User: The target is a YqcC family protein from Alteromonas.

Target sequence: MVNQVYQDMASAIETLVLLMDNEGLWPSTNSTDAEPSETALRSQVPFALDTMGFESWLAYVFIPKMKHILSAQMPIPSMSITPAAEQYFTQAPPAILDQLKTIDGLSSKANLNE

Starting binder: GPYANLSDEEIDELIDEELEAFEEVVEKRGDPFLRKKAEKFKENRDKIKEFIKENKDMSPQEALQIYVDWTFQ

Backbone model:
């Protein structure tokens, strides 16, 4: 049961990466100039709003941390990322917003099981 | 995990410190979305504490930031 939710979430995260790449929003794998500094990554402001765009926060903070949580089987919080994306993700593609809704829903399901 | 020995009092002190810092960020930015998050932060101390306790392999500061940033609407 727990492993199935982790597998479903891992697939949903990979789909998010593919959707971002299809929209031209995924960082180049060969460009170090696109990477945020360590200081920017450690921002104390939610979503690193003071140092990067929301799409960069997804690529460099959210997705890597989720991958680590899943691979280490750490607890998944019941997430609500979609409202933040609606607020801060300038001109977010609808397919990406829909995928964030799917991810939020999976995280909620992970926290309802008995 | 490396953080399994935290006392309730240590977690409460961390939460108080992080809430004060969060409210300072909210005040400086004047952001209504973050203001609502600060309200939820205050209302959900017990859930934040439980998440920190569940996450024995993650630092309590990182666990707290993840929960607060990623959870509340």
């Amino acid at each position: 049961m727990v492993n199935q939710v982790y597998q479903d979430m891992a697939s949903a995260i990979e789909t998010l990466v593919l959707l971002m790449d299809n929209e031209g929003l995924w960082p180049s794998t060969n460009s170090t100039d696109a990477e945020p500094s360590e200081t920017a990554l450690r921002s104390q402001v939610p979503f690193a709003l003071d140092t990067m765009g929301f799409e960069s926060w997804l690529a460099y903070v959210f997705i890597p941390k989720m991958k680590h949580i899943l691979s280490a089987q750490m607890p998944i919080p019941s997430m609500s990322i979609t409202p933040a994306a609606e607020q801060y993700f300038t001109q977010a593609p609808p397919a990406i917003l829909d995928q964030l809704k799917t991810i939020d829903g999976l995280s909620s399901k992970a926290n309802l099981n008995e | 995990g490396p953080y399994a020995n935290l006392s309730d009092e240590e977690i409460d002190e961390l939460i108080d410190e992080e809430l004060e810092a969060f409210e300072e960020v909210v005040e400086k930015r004047g952001d209504p979305f973050l203001r609502k998050k600060a309200e939820k932060f205050k209302e959900n101390r017990d859930k934040i504490k439980e998440f920190i306790k569940e996450n024995k392999d993650m630092s309590p500061q990182e666990a707290l930031q993840i929960y607060v940033d990623w959870t509340f609407q």

All structures and binding effects here come from computed models of the complex, not from measurements.

What do the binder edits E18→R and Q73→P do in round 1?

Expert: Computed binding goes down sharply. In helix 1, E18 only grazes target Q44, whereas R18 hydrogen-bonds to its backbone and side chain. At the binder's tail, P73 trades a faint touch on target S80 for contact with P83. These apparent gains do not explain the drop, and the starting binder remains the parent.

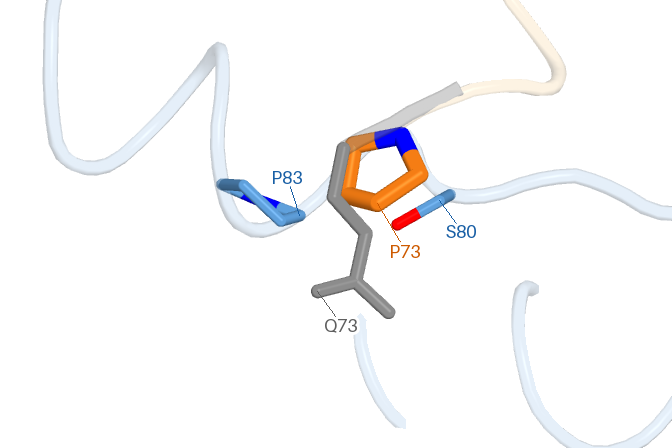
Q73→P beside target S80 and P83, with the old side chain gray, the new one orange and target residues blue. The close-ups each come from a single predicted structure, whose polar contacts are dashed; the description keeps to bonds found in a majority of the models.

User: What about A21→I and K42→E in round 2?

Expert: This design is expected to be a stronger binder and becomes the parent. A21 in helix 1 has no lasting contact, but the larger isoleucine reaches target Q44. Position 42 in helix 2 stays off the interface. Binder T71 also gains target S78, while binder K37 leaves target F47. The added reach plausibly helps, though neither edit is tested alone.

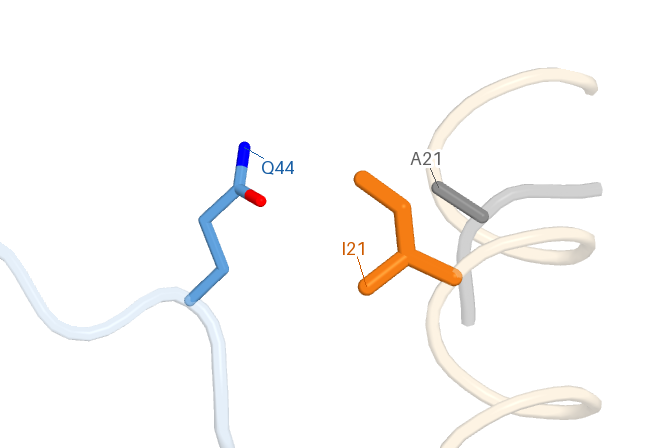
A21→I next to target Q44.

User: Round 3 tries W70→F and T71→V. What happens?

Expert: The modelled interface deteriorates badly, so the parent stays. W70 in helix 3 nestles among target W57, F62, K65, M66, I69, M79 and I81. Phenylalanine keeps the backbone hydrogen bond to target S80 but loses I69, suggesting that it underfills this largely hydrophobic pocket. In the adjoining loop, V71 only brushes target P77 and S78, where threonine rests against S78.

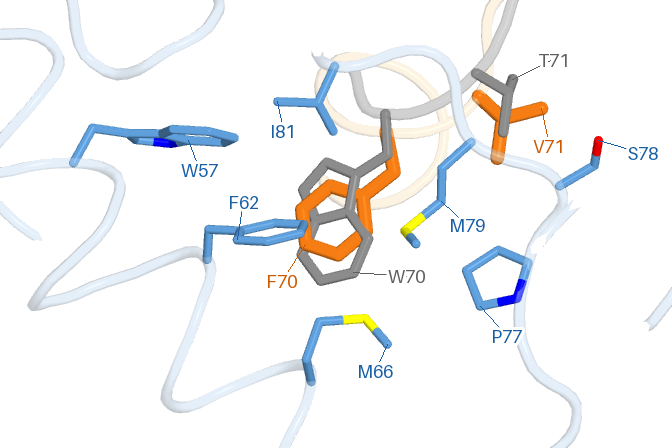
W70→F and T71→V amid target W57, F62, M66, P77, S78, M79 and I81.

User: How do K37→L and W70→F fare in round 4?

Expert: They are expected to hurt greatly and are dropped. L37 in helix 2 meets target F47, which the parent's lysine does not steadily touch. F70, however, loses target I69 and I81. A new hydrophobic contact elsewhere apparently cannot make up for a looser pocket.

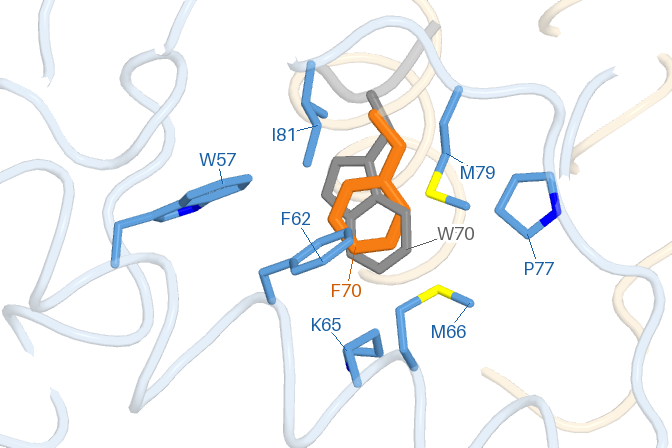
W70→F with target W57, F62, M66, I81 and their neighbours.

User: And F51→L with D69→S in round 5?

Expert: Computed binding goes far down, leaving the parent in place. F51 in helix 2 lies against target P75 and P77, and leucine holds neither. Aromatic faces suit proline rings, so that may be the costly change. In helix 3, S69 gives up aspartate's contact with target P46, instead touching F47 and hydrogen-bonding to its backbone.

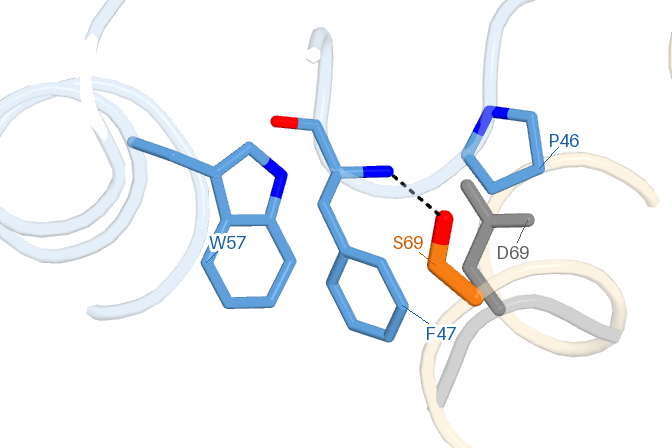
D69→S near target P46, F47 and W57.

User: Round 6 combines E18→R and W70→F. What is predicted?

Expert: It is expected to be a weaker binder and is set aside. R18 leans on target Q44, where the parent's glutamate has no stable contact. F70 picks up target P77 but again loses I69, and binder Q65 loses its hydrogen bond to the backbone of target S43.

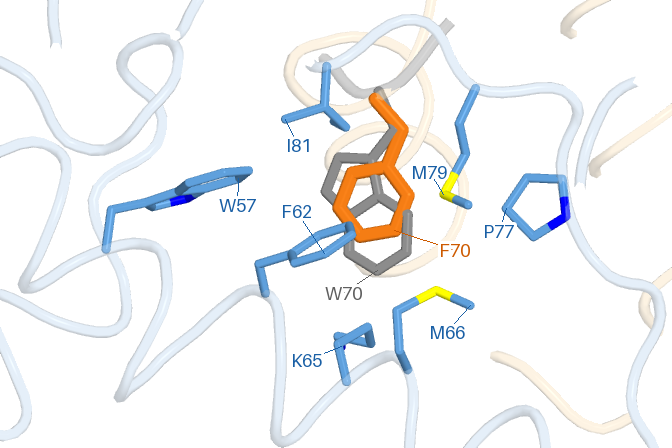
W70→F among target residues including W57, K65, P77 and M79.

User: What comes of D31→W and Q65→L in round 7?

Expert: The modelled interface deteriorates, and neither edit is kept. Loop residue D31 hydrogen-bonds to target Y88; tryptophan spreads over L49, Q87 and Y88 without that bond. In helix 3, L65 touches target Q44, but its side chain cannot bond to the S43 backbone as glutamine does. Extra nonpolar surface seems a poor exchange for these polar links.

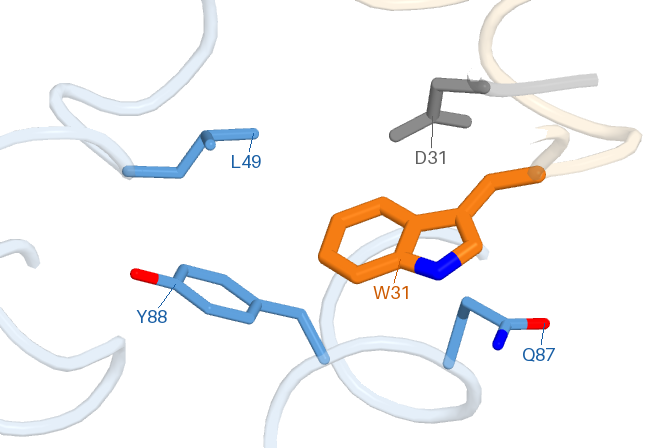
D31→W beside target L49, Q87 and Y88.

User: Round 8 applies E18→R and Q73→P to the current parent. How does that go?

Expert: Computed binding goes up, making this the parent, with I21 and E42 retained. R18 hydrogen-bonds to the backbone of target Q44, which E18 does not engage, while P73 gives up glutamine's contact with target P83. The same pair is strongly unfavorable in round 1, so its effect appears to depend on the edits at 21 and 42. The backbone bond forms both times, so it does not explain the reversal.

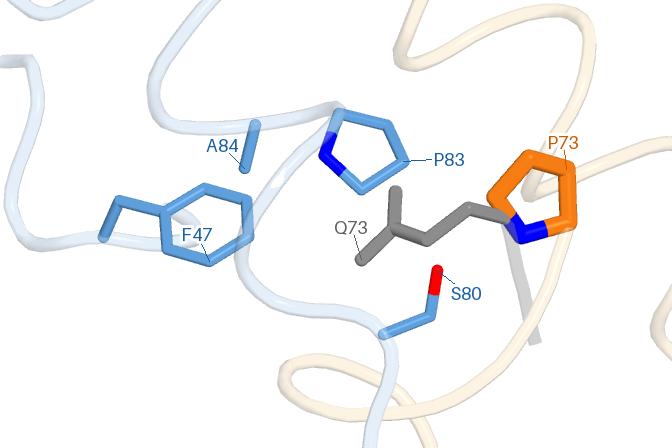
Q73→P with target F47, S80, P83 and A84.

User: What do E17→K and W70→F do in round 9?

Expert: They are expected to hurt a great deal, so the parent stands. Position 17 in helix 1 has no regular target partner with either charge. F70 once more loses target I69, and binder R18 loses its bond to target Q44.

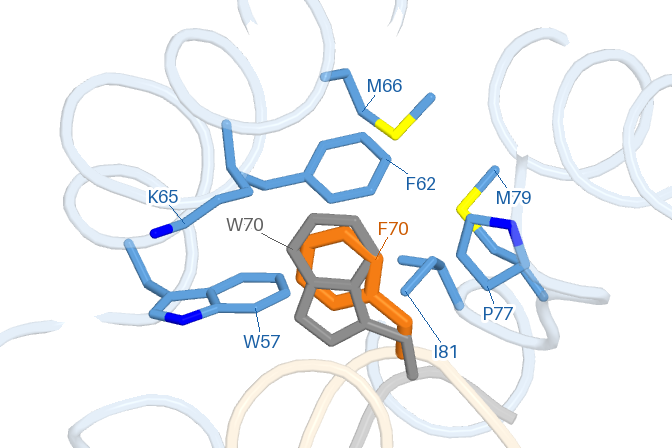
W70→F near target W57, F62, K65 and M66.

User: How about D57→R and T71→V in round 10?

Expert: This is expected to be a much weaker binder and is discarded. Loop residue D57 skims target M74, whereas arginine hydrogen-bonds to the backbone of target A72. V71 keeps the contact with target S78, so the edited sites offer no clear explanation. The cost may lie elsewhere: binder R18 loses its hydrogen bond, and binder D69 leaves target P46.

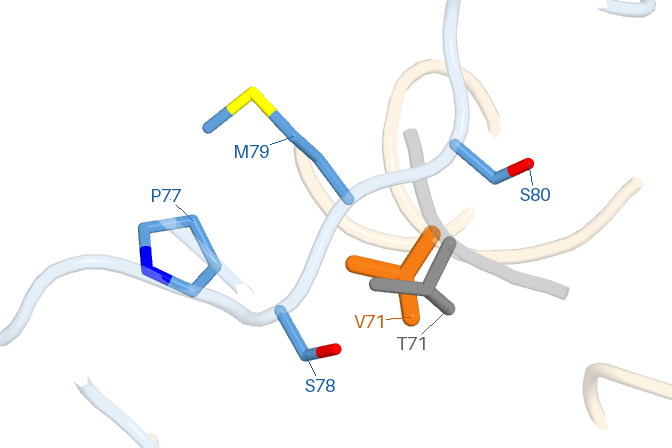
T71→V alongside target P77, S78, M79 and S80.

User: Round 11 pairs F22→M with T71→V. What follows?

Expert: Computed binding goes down steeply, and the parent is unchanged. F22 in helix 1 sits against target P46, which methionine hardly reaches. V71 exchanges threonine's contact with target S78 for glancing ones from P77 to S80. Both sites loosen, and a flexible chain may cover the proline less well than a flat ring.

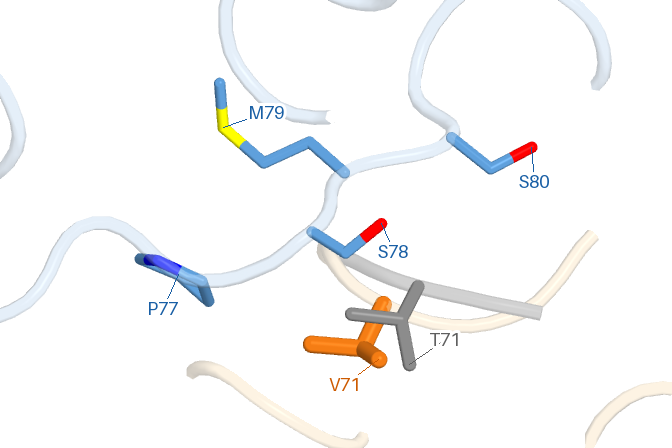
T71→V beside the target stretch from P77 to S80.

User: What happens with W70→F and T71→V on this parent, in round 12?

Expert: The modelled interface deteriorates severely, as in round 3, and the pair is dropped. F70 loses target K65 as well as I69, and V71 only grazes target P77, S78 and S80. The salt bridge from binder E62 to target K65 also disappears, suggesting a disturbance along helix 3.

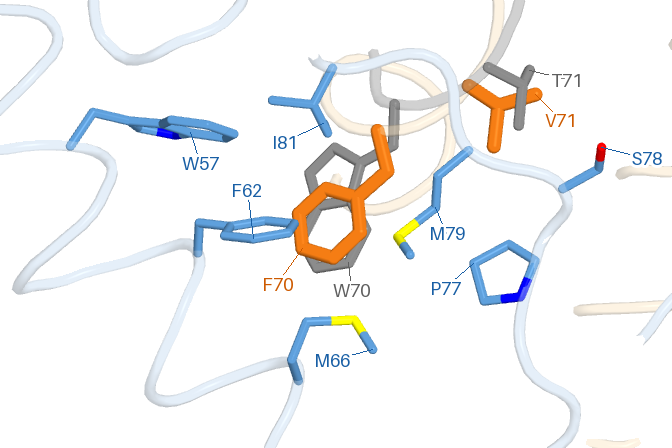
W70→F and T71→V with target W57, F62, M66, P77, S78, M79 and I81.

User: And Q61→L plus W70→F in round 13?

Expert: They are expected to hurt heavily and are not carried forward. Position 61 in helix 3 makes no persistent contact before or after. F70 again lacks target I69, while binder Y67 and D69 lose target P77 and P46, respectively. The recurring decline with different partner edits points toward W70→F, although it is never isolated.

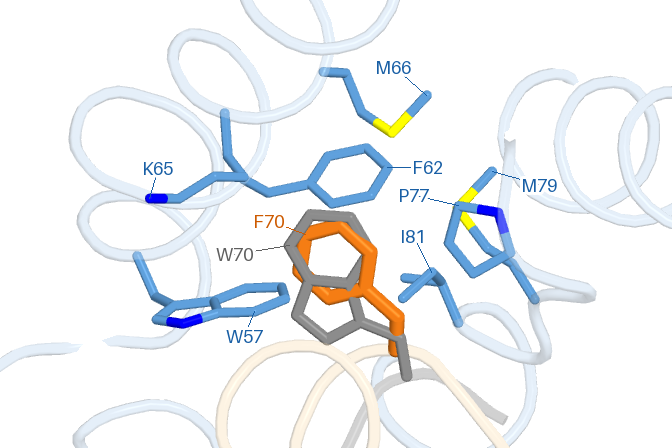
W70→F among target residues including F62, P77, M79 and I81.

User: Round 14 brings F51→L and N55→T. What is the result?

Expert: Computed binding goes down by a wide margin, so the parent stays. F51 covers target P75 and P77, and loop residue N55 also touches P75. Neither replacement keeps a firm contact. The binder shifts on the target, and its W70 loses target I69, so the proline contacts may help hold it in position.

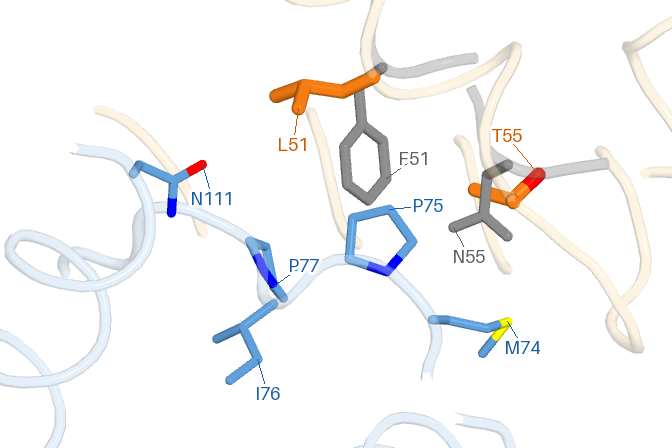
F51→L and N55→T near target M74, P75, I76, P77 and N111.

User: What about N55→L and I66→V in round 15?

Expert: The variant is expected to be a far weaker binder and is not kept. L55 scarcely meets target P75, while V66 in helix 3 preserves isoleucine's contact with target K65. Binder F51 also loses target P75, and binder Y67 loses target P77. Poorer coverage of these prolines is again a possible cause.

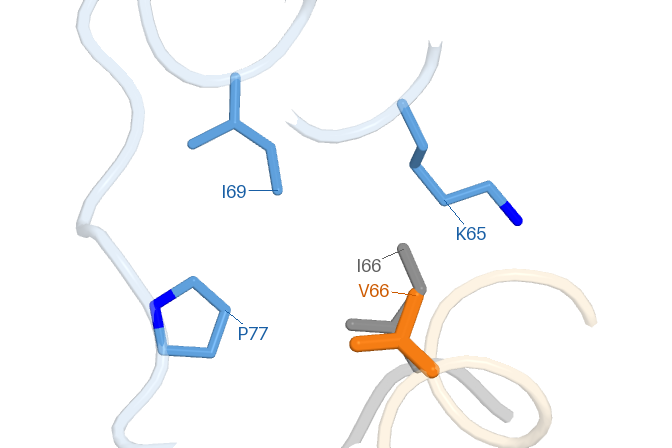
I66→V with target K65, I69 and P77.

User: How do F22→M and W70→F do in round 16?

Expert: The modelled interface deteriorates greatly, and the parent holds. M22 retains only a trace of phenylalanine's contact with target P46, and F70 swaps target I69 for P77. The binder's R18 hydrogen bond and E62 salt bridge vanish too, consistent with loosening along both helices.

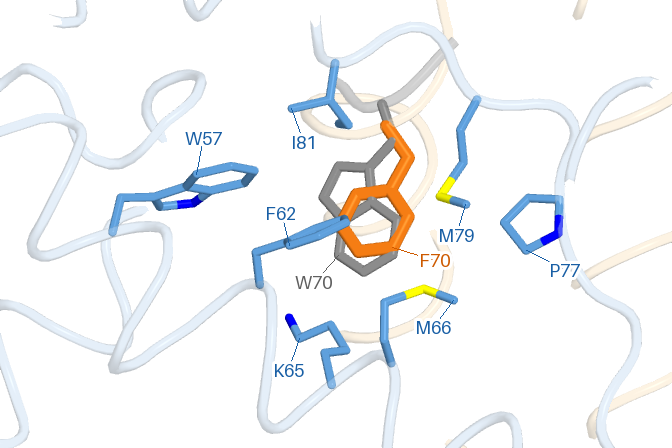
W70→F beside target W57, F62, K65, P77 and their neighbours.

User: Round 17 tests L34→I and E62→D. What do the models give?

Expert: Computed binding goes down sharply, so both edits are dropped. In helix 2, I34 touches target P46 as leucine does, and D62 keeps the salt bridge to target K65. Binder T71 loses target S78 and binder K37 gains target F47, but these modest changes do not explain so large a fall.

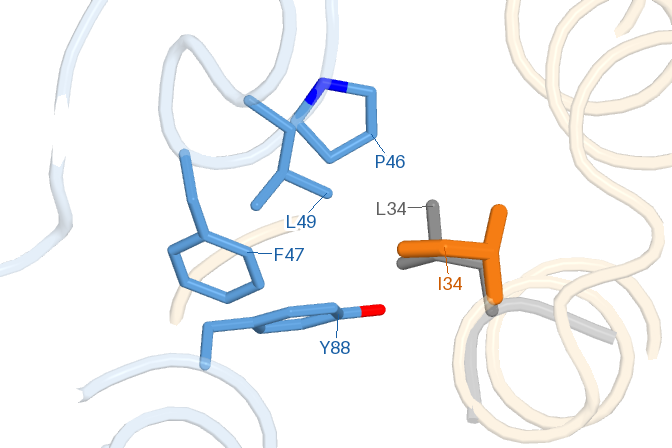
L34→I near target P46, F47, L49 and Y88.

User: What of N55→W and Y67→I in round 18?

Expert: Together they are expected to hurt badly, and the parent stays. W55 extends beyond target P75 to I69, M74 and P77, and hydrogen-bonds to the P75 backbone. In helix 3, however, I67 loses tyrosine's contact with target P77. That loss may outweigh the gains, or the bulky tryptophan may carry its own cost.

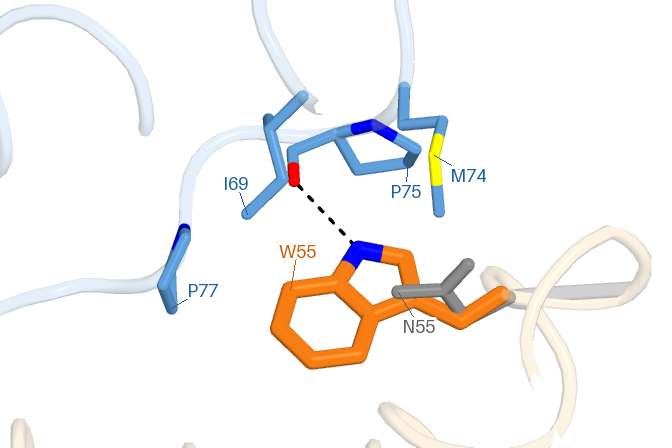
N55→W against target I69, M74, P75 and P77.

User: Which design comes out best, and what does this target want from a binder?

Expert: The round 8 design, carrying E18→R, A21→I, K42→E and Q73→P, comes out best and is expected to be a stronger binder than the start.

Final binder: GPYANLSDEEIDELIDERLEIFEEVVEKRGDPFLRKKAEKFEENRDKIKEFIKENKDMSPQEALQIYVDWTFP

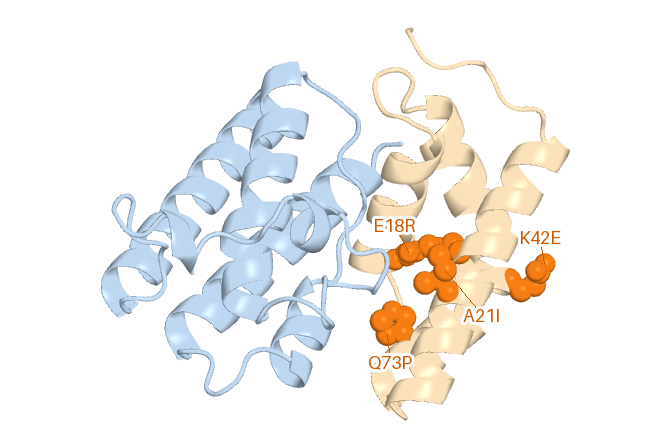
The whole final complex, with the target pale blue, the binder pale orange and side chains that differ from the start as orange spheres.

The predictions favor tryptophan at binder position 70, filling the target's hydrophobic pocket as far as I69 while its backbone bonds to target S80. They also favor aromatic rings against the target's prolines: binder F22 on P46, F51 on P75 and P77, and Y67 on P77. Binder F33, never edited, covers target P83, A84, Q87 and Y88.

Around this core, the favored design keeps polar links from binder D31, E62 and Q65 to target Y88, K65 and S43, respectively, with binder N55 and T71 resting on target P75 and S78. Near target Q44, it has a larger hydrophobic side chain at 21 and a long hydrogen-bond donor at 18, the latter favored only alongside I21, E42 and P73.

The models argue against shrinking or removing the aromatic side chains, exchanging hydrogen bonds for nonpolar bulk, or putting valine at 71. Because every edit comes paired with another, these preferences for individual positions remain inferences.